Student: What is the target, and where is the site?

Tutor: It is the epsilon chain of ATP synthase from Prochlorococcus marinus. The site spans several strands and their neighboring loops.

Student: Here is the target sequence: MSLTLRVLAPDQSVFDGTAEEVILPSTTGLIGILPGHISLVTALDIGVMRVRTNGAWNSIALMGGFAEVEADDVTVLVNGAELGDSIDATTAEAELEQAKAKVSQMEGQEPSTEKIKAQQTFNRARARVQATK

And the starting minibinder: MSEEIKELIKEAIEILKKAVELGASLELRKELFEAFEEHAKVLAKKGEMTEEEAEEYLEEVEEEVLQ

Structure prediction before any mutation:
Amino acid sequence: MSLTLRVLAPDQSVFDGTAEEVILPSTTGLIGILPGHISLVTALDIGVMRVRTNGAWNSIALMGGFAEVEADDVTVLVNGAELGDSIDATTAEAELEQAKAKVSQMEGQEPSTEKIKAQQTFNRARARVQATK
Amino acid sequence: MSEEIKELIKEAIEILKKAVELGASLELRKELFEAFEEHAKVLAKKGEMTEEEAEEYLEEVEEEVLQ
């Protein structure tokens, strides 16, 4: 038994195939989906989705969005997605270090648009690095 | 706007309607609407959808999902 999985960015399909298991970065926490899962719609965080196929795990960095699970059919609609294998780990690590430094510079500051943007940039960079591992 | 992108938008809207059908809380509905809004903005920035088309879809979805 398997799931059908589609991961869709606004203008392209990033993944379309079967999966044995999917782990989604829901706003409420990680959610594991196996065949037979009940119907579900959830919002997704900026994070890493994991997909098991043929006994092996692969990662996809997600830039937020939502997903539906119904009748073993998983549809993931996101604002951006990158297969982990397509991400240059060295570049992603450098970007994460830069984003981490900026967030650290703002530690203790009052909430602001700039602080929110810095945190989002850090979250995106962290997801991309995590997807390479 | 291409036919492929139109189909993706229709599918996204159906998923949001499914969330309402499944009894999604107002908080979840707002999160889903905001995710769809960002989705439409990305398409508009890429030129795949006009800003007028995006606004029309957002109004439709807001009415269906948030009331």
């Amino acid at each position: 038994m398997s799931l059908t999985l589609r991961v869709l960015a606004p203008d392209q399909s990033v993944f379309d195939g079967t999966a044995e298991e999917v782990i989604l970065p829901s706003t409420t926490g990680l959610i594991g989906i196996l065949p037979g899962h009940i119907s579900l719609v959830t919002a997704l965080d900026i994070g890493v989705m994991r997909v098991r196929t043929n006994g092996a795990w692969n990662s996809i960095a997600l830039m937020g969005g939502f997903a539906e699970v119904e009748a073993d059919d998983v549809t993931v609609l996101v604002n951006g997605a990158e297969l982990g294998d397509s991400i240059d780990a060295t570049t992603a690590e450098a970007e994460l270090e830069q984003a981490k430094a900026k967030v650290s510079q703002m530690e203790g500051q009052e909430p602001s648009t700039e602080k929110i943007k810095a945190q989002q940039t850090f979250n995106r960079a962290r997801a991309r690095v995590q997807a390479t591992k | 706007m291409s036919e492929e992108i139109k189909e993706l938008i229709k599918e996204a809207i159906e998923i949001l309607k499914k969330a309402v059908e499944l009894g999604a809380s107002l908080e979840l509905r707002k999160e889903l609407f905001e995710a769809f809004e960002e989705h439409a903005k990305v398409l508009a920035k890429k030129g795949e959808m006009t800003e007028e088309e995006a606004e029309e879809y957002l109004e439709e979805v807001e009415e269906e999902v948030l009331q």

How do they meet?

Tutor: The binder lays helices 1 and 2 across the site. All structures and outcomes here are computed, not measured.

Student: What happens with L16E and F36H?

Tutor: The pair is predicted to be deleterious. Binder Leu16 originally packs against target Phe66, which Phe36 only grazes, and the variant has no reliable pose. More polar neighbors may suit that ring poorly.

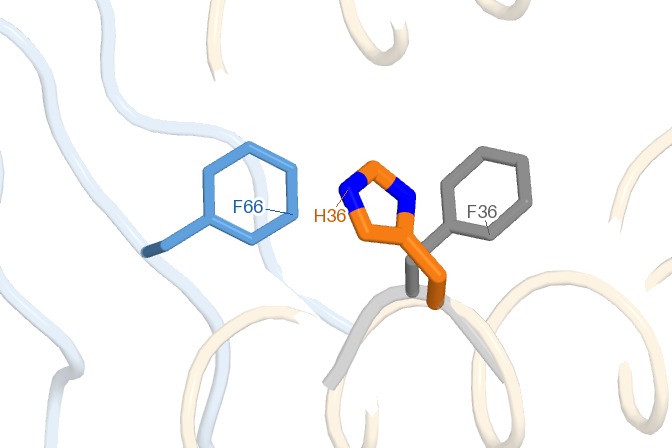
F36H near target Phe66, overlaid on the earlier pose, with old side chains gray, new ones orange and target residues blue. Throughout, dashed lines are the polar contacts of just the one model drawn; the text follows the consensus of the predictions, so the two can differ.

Student: And I15Y, L28V, E31Q and A35S?

Tutor: This design is inferior by the score, and its placement is uncertain. In the starting design, binder Ile15 nestles among target Val41, Phe66, Glu68, Thr75 and Leu77. Tyrosine might crowd them, but any of these substitutions could contribute.

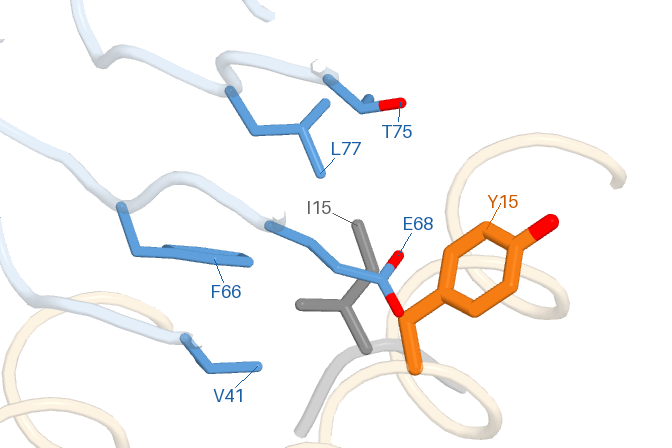
I15Y on the earlier pose, with target Val41, Phe66, Glu68, Thr75 and Leu77.

Student: What about E14Y, E31Q, A35Q and V42I?

Tutor: Together they are computed to be favorable, giving the best design so far. On helix 2, Gln35 keeps alanine's packing against target Gly65 and Phe66, and its longer, polar side chain adds a hydrogen bond to the Leu77 backbone. Ile42 reaches target Asn79 as well as Pro10. Gln31 trades a hydrogen bond to target Thr27 for packing on Phe66, while Tyr14 makes no lasting contact. The credit cannot be divided.

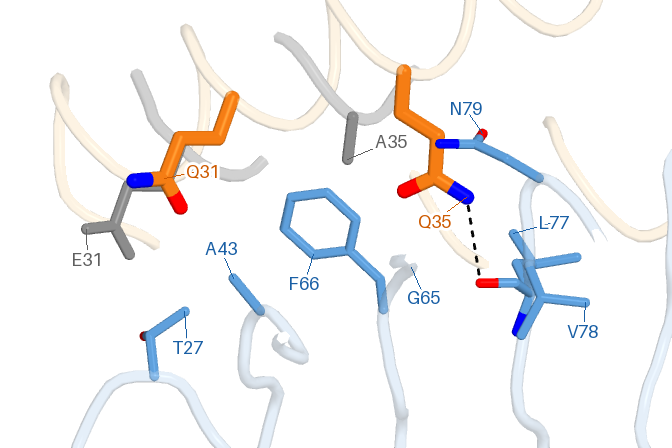
A35Q and E31Q, with target Thr27, Gly65, Phe66 and Leu77.

Student: Building on that, L32V?

Tutor: It is predicted to weaken binding greatly. Binder Leu32 rests on target Phe66, and with valine no dependable pose emerges. The shorter, branched side chain probably cannot fill the same space.

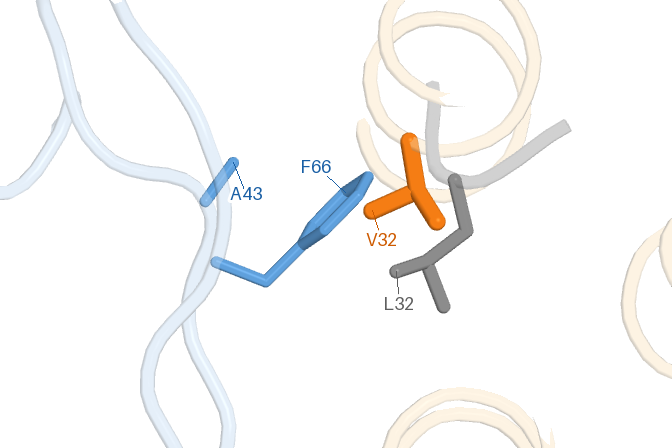
L32V beside target Ala43 and Phe66.

Student: How about L8I, A19V, Q35R and K46R?

Tutor: That design is far inferior by the score, with no trustworthy pose. The substitutions alter binder Leu8 against target Leu8, Ala19 against Val41, Gln35 against Gly65 and Phe66, and Lys46's salt bridge to Asp11. The cause could lie with any of them.

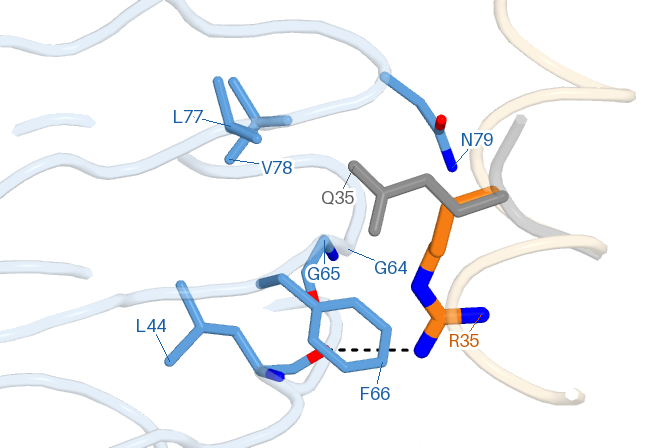
Q35R near target Gly65, Phe66 and Leu77.

Student: And Q35W alone?

Tutor: It is computed to be unfavorable. Tryptophan packs on target Leu77, Val78 and Asn79 and hydrogen-bonds to Asn79, but gives up Gly65, Phe66 and the bond to Leu77's backbone. Binder His39 also loses its bond to Asn79. The bulky ring seems to fit less well than glutamine.

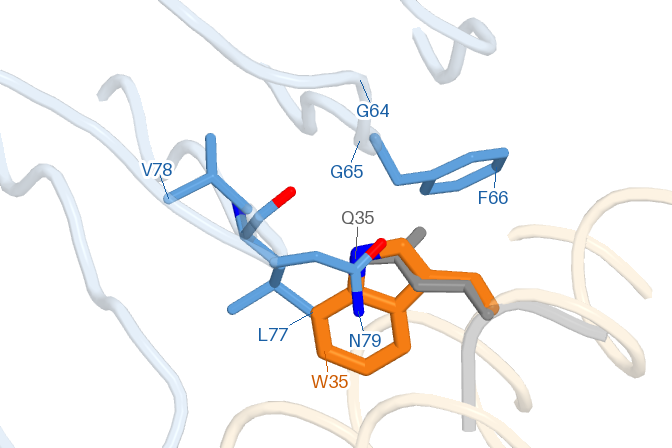
Q35W with target Gly65, Phe66, Leu77, Val78 and Asn79.

Student: What does L8A do?

Tutor: The predicted effect is strongly deleterious. Leu8 on binder helix 1 touches target Leu8, Asp11 and Gln12, and alanine leaves the pose unresolved. A methyl group likely buries too little surface here.

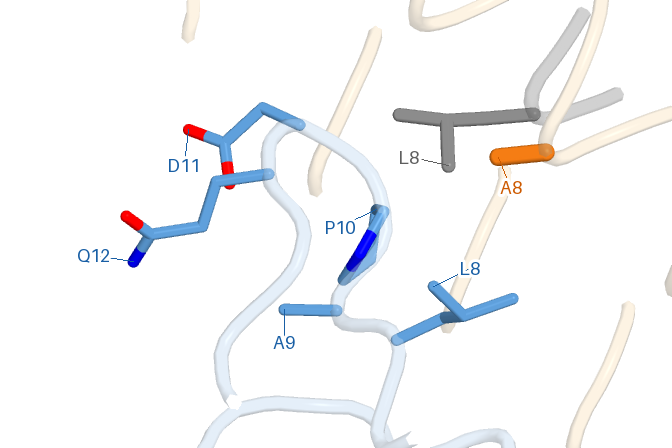
L8A beside target Leu8, Asp11 and Gln12.

Student: And L28I with Q35K?

Tutor: They are computed to be highly unfavorable, with no clear docking. Beforehand, binder Leu28 packs on target Ala43 and Phe66. Isoleucine changes that shape, while lysine replaces Gln35's neutral amide with a charge. Either could be responsible.

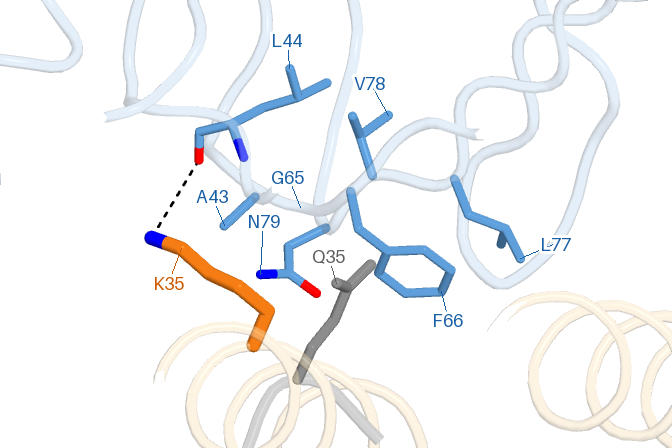
Q35K near target Gly65, Phe66 and Leu77.

Student: What about E11L?

Tutor: It is predicted to strengthen binding greatly, and this becomes the best design so far. Binder Glu11 has a salt bridge to target Arg6 and packs on Leu8, whereas leucine just brushes those residues, Thr75 and Leu77. Meanwhile binder Leu8 shifts onto target Pro10, Ala12 gains Phe66, and Ile15 regains Val41. Such light contacts hardly explain the gain; perhaps removing a charge beside hydrophobic residues lets helix 1 settle better.

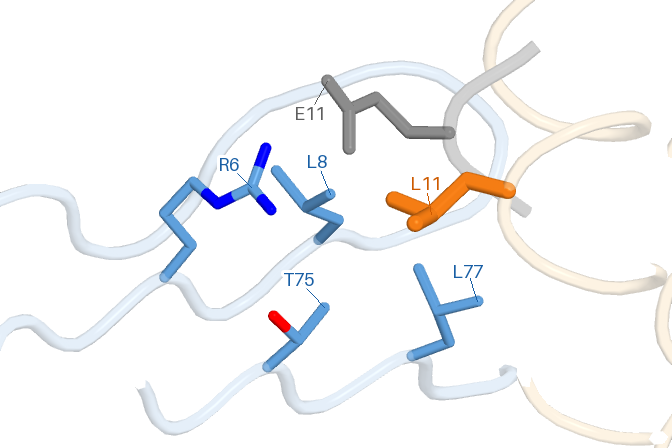
E11L with target Arg6, Leu8, Thr75 and Leu77.

Student: From there, L8M, K18L, A19V and E38M?

Tutor: The set is predicted to be very deleterious, and no convincing pose remains. Leucine cannot make binder Lys18's salt bridge to target Glu70, and valine may crowd Val41 where Ala19 fits. The methionines also change residues that touch target Pro10 and Asn79, so the blame stays unassigned.

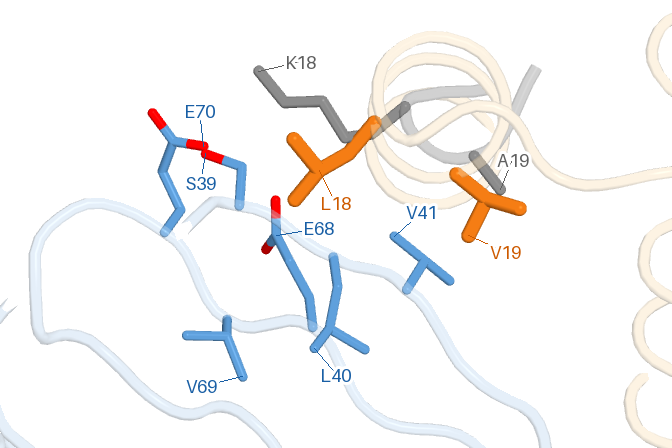
K18L and A19V on the earlier pose, near target Val41 and Glu70.

Student: And K18R with H39F?

Tutor: This design is superior by the score and takes over as the best design so far. Binder Arg18, like lysine, packs on target Val41 and pairs with Glu70. Phe39 keeps the contact with target Pro10 and adds Val78, plus a backbone hydrogen bond to Asn79. A nonpolar ring plausibly suits that spot, though arginine may contribute too.

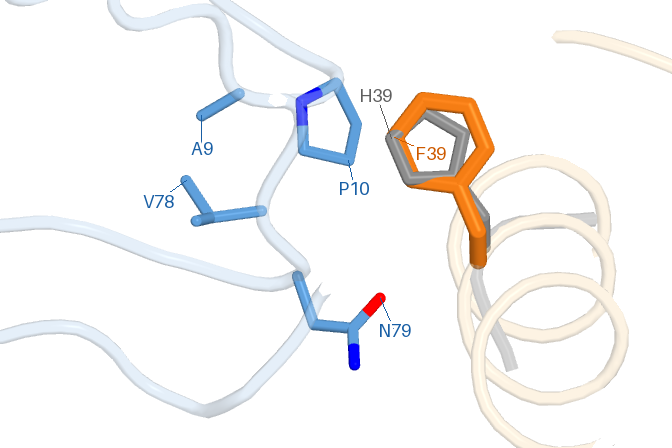
H39F with target Pro10, Val78 and Asn79.

Student: What follows from L11G, R18E, F36L and E38R?

Tutor: They are predicted to weaken binding sharply, and the binder docks differently. Glu18 now lies on target Pro10, Arg38 leaves Asn79 to pair with Glu68, Gly11 loses Leu77, and Leu36 makes no stable contact. Repulsion from target Glu70 and glycine's poor helix formation are both possible causes.

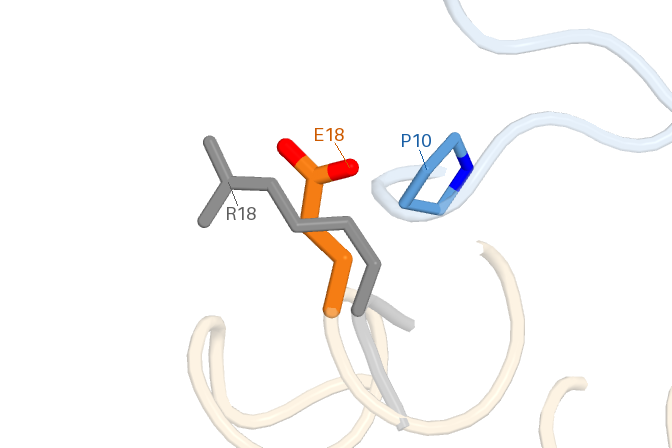
R18E near target Pro10, with the old binder overlaid on the new pose.

Student: And I15V?

Tutor: It is predicted to be neutral, so Ile15 stays. Valine still touches target Val41, Phe66 and Glu68, losing only Thr75, a contact that appears dispensable.

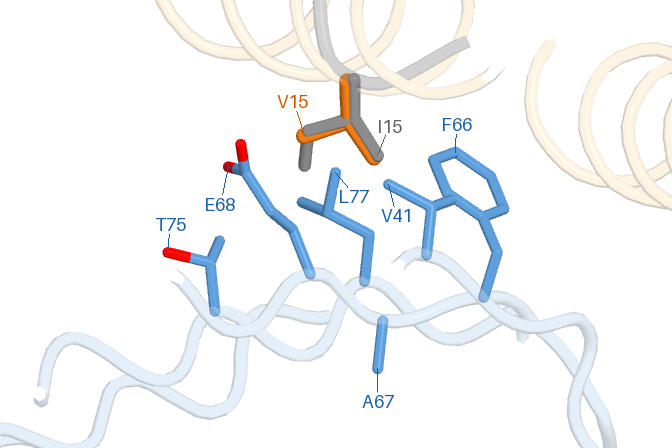
I15V among target Val41, Phe66, Glu68 and Thr75.

Student: How about Q31E and F39M?

Tutor: The design is about level by the score and is not kept. Binder Glu31 hydrogen-bonds to target Thr27, as Gln31 does by this stage. Met39 exchanges target Pro10, Val78 and Asn79 for Leu77, suggesting that the aromatic ring is not essential.

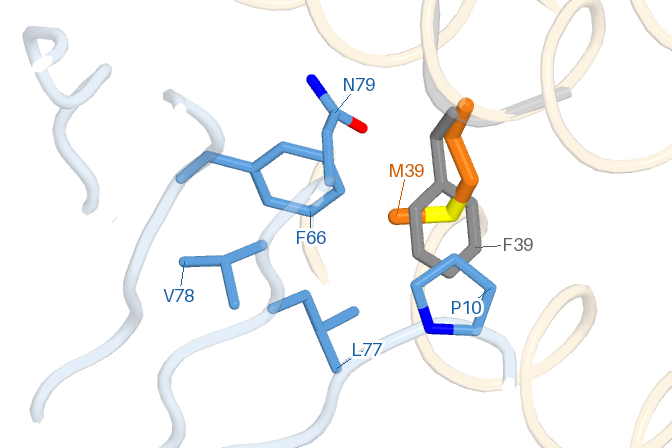
F39M with target Pro10, Leu77, Val78 and Asn79.

Student: What about I15W and E38T?

Tutor: The pair is computed to be markedly unfavorable, leaving the placement unclear. Tryptophan may overfill binder Ile15's niche by target Val41 and Phe66, as tyrosine might. However, threonine also replaces Glu38, which rests on target Asn79.

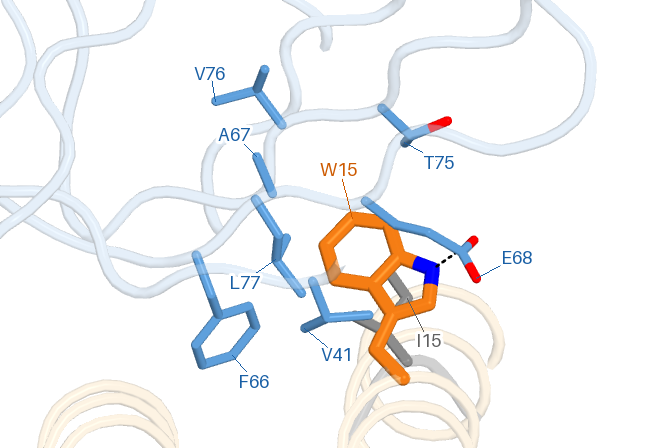
I15W among target Val41, Phe66, Glu68 and Thr75.

Student: And L16M, L32K, L43Y and K46F?

Tutor: A strongly deleterious effect is predicted, without a credible pose. Lysine brings charge to binder Leu32's hydrophobic seat on target Val41, Ala43 and Phe66, and phenylalanine removes Lys46's salt bridge to Asp11. The leucines facing target Phe66 and Pro10 change too, so no single cause is established.

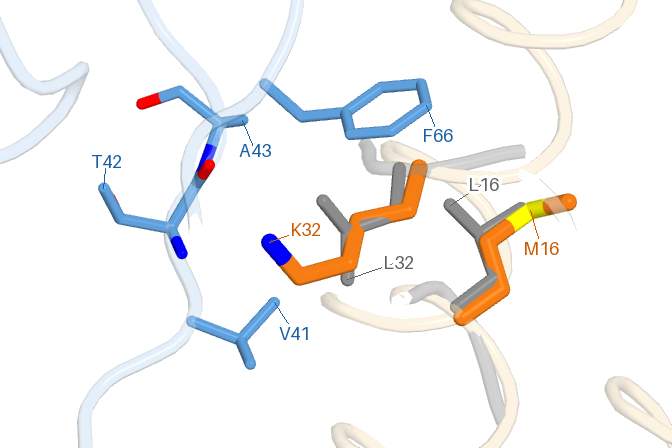
L32K and L16M near target Val41, Ala43 and Phe66.

Student: What happens with L22F, L28N, Q31L and L32E?

Tutor: By the score, the design is far inferior. Binder Phe22 adds target Val41 to its contacts with Ser39 and Leu40, but Asn28 loses Thr42 and Leu31 cannot hydrogen-bond to Thr27. Glu32 drops target Phe66, as does Gln35, and puts a charge against Val41 and Ala43. The loss of hydrophobic packing there may be costly.

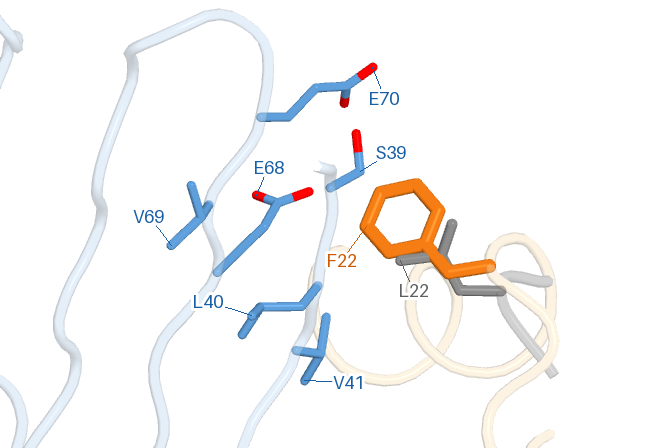
L22F beside target Ser39, Leu40 and Val41.

Student: Which design is best overall?

Tutor: The one carrying E11L, E14Y, K18R, E31Q, A35Q, H39F and V42I. It is far superior to the start by the score, with a confidently predicted interface. Its sequence is: MSEEIKELIKLAIYILKRAVELGASLELRKQLFEQFEEFAKILAKKGEMTEEEAEEYLEEVEEEVLQ

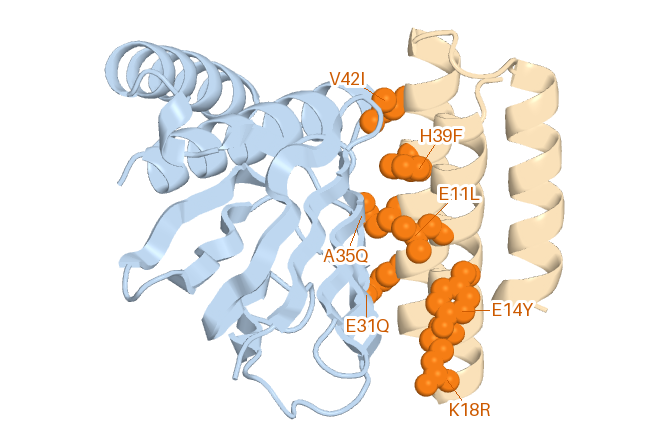
The final complex, with the target pale blue, the binder pale orange and substituted side chains as orange spheres.

Student: So what does this target want from a binder?

Tutor: The predictions favor hydrophobic cover over target Leu8, Pro10, Val41, Phe66 and Leu77. Single substitutions give the clearest guidance on binder positions: leucine over alanine at 8, over glutamate at 11 and over valine at 32; isoleucine or valine at 15; and glutamine over tryptophan at 35.

With less certainty, they favor small Ala12 and Ala19, leucines at 16, 22, 28 and 43, Ile42, and phenylalanine or methionine at 39. Around that core sit a polar residue at 31 for target Thr27, Glu38 against Asn79, and positive charges at 18 and 46 for Glu70 and Asp11.

They disfavor shortening binder Leu8 or Leu32. Large rings at 15 and charges at 16, 32 or 35 also look worth avoiding, though those appear only alongside other substitutions.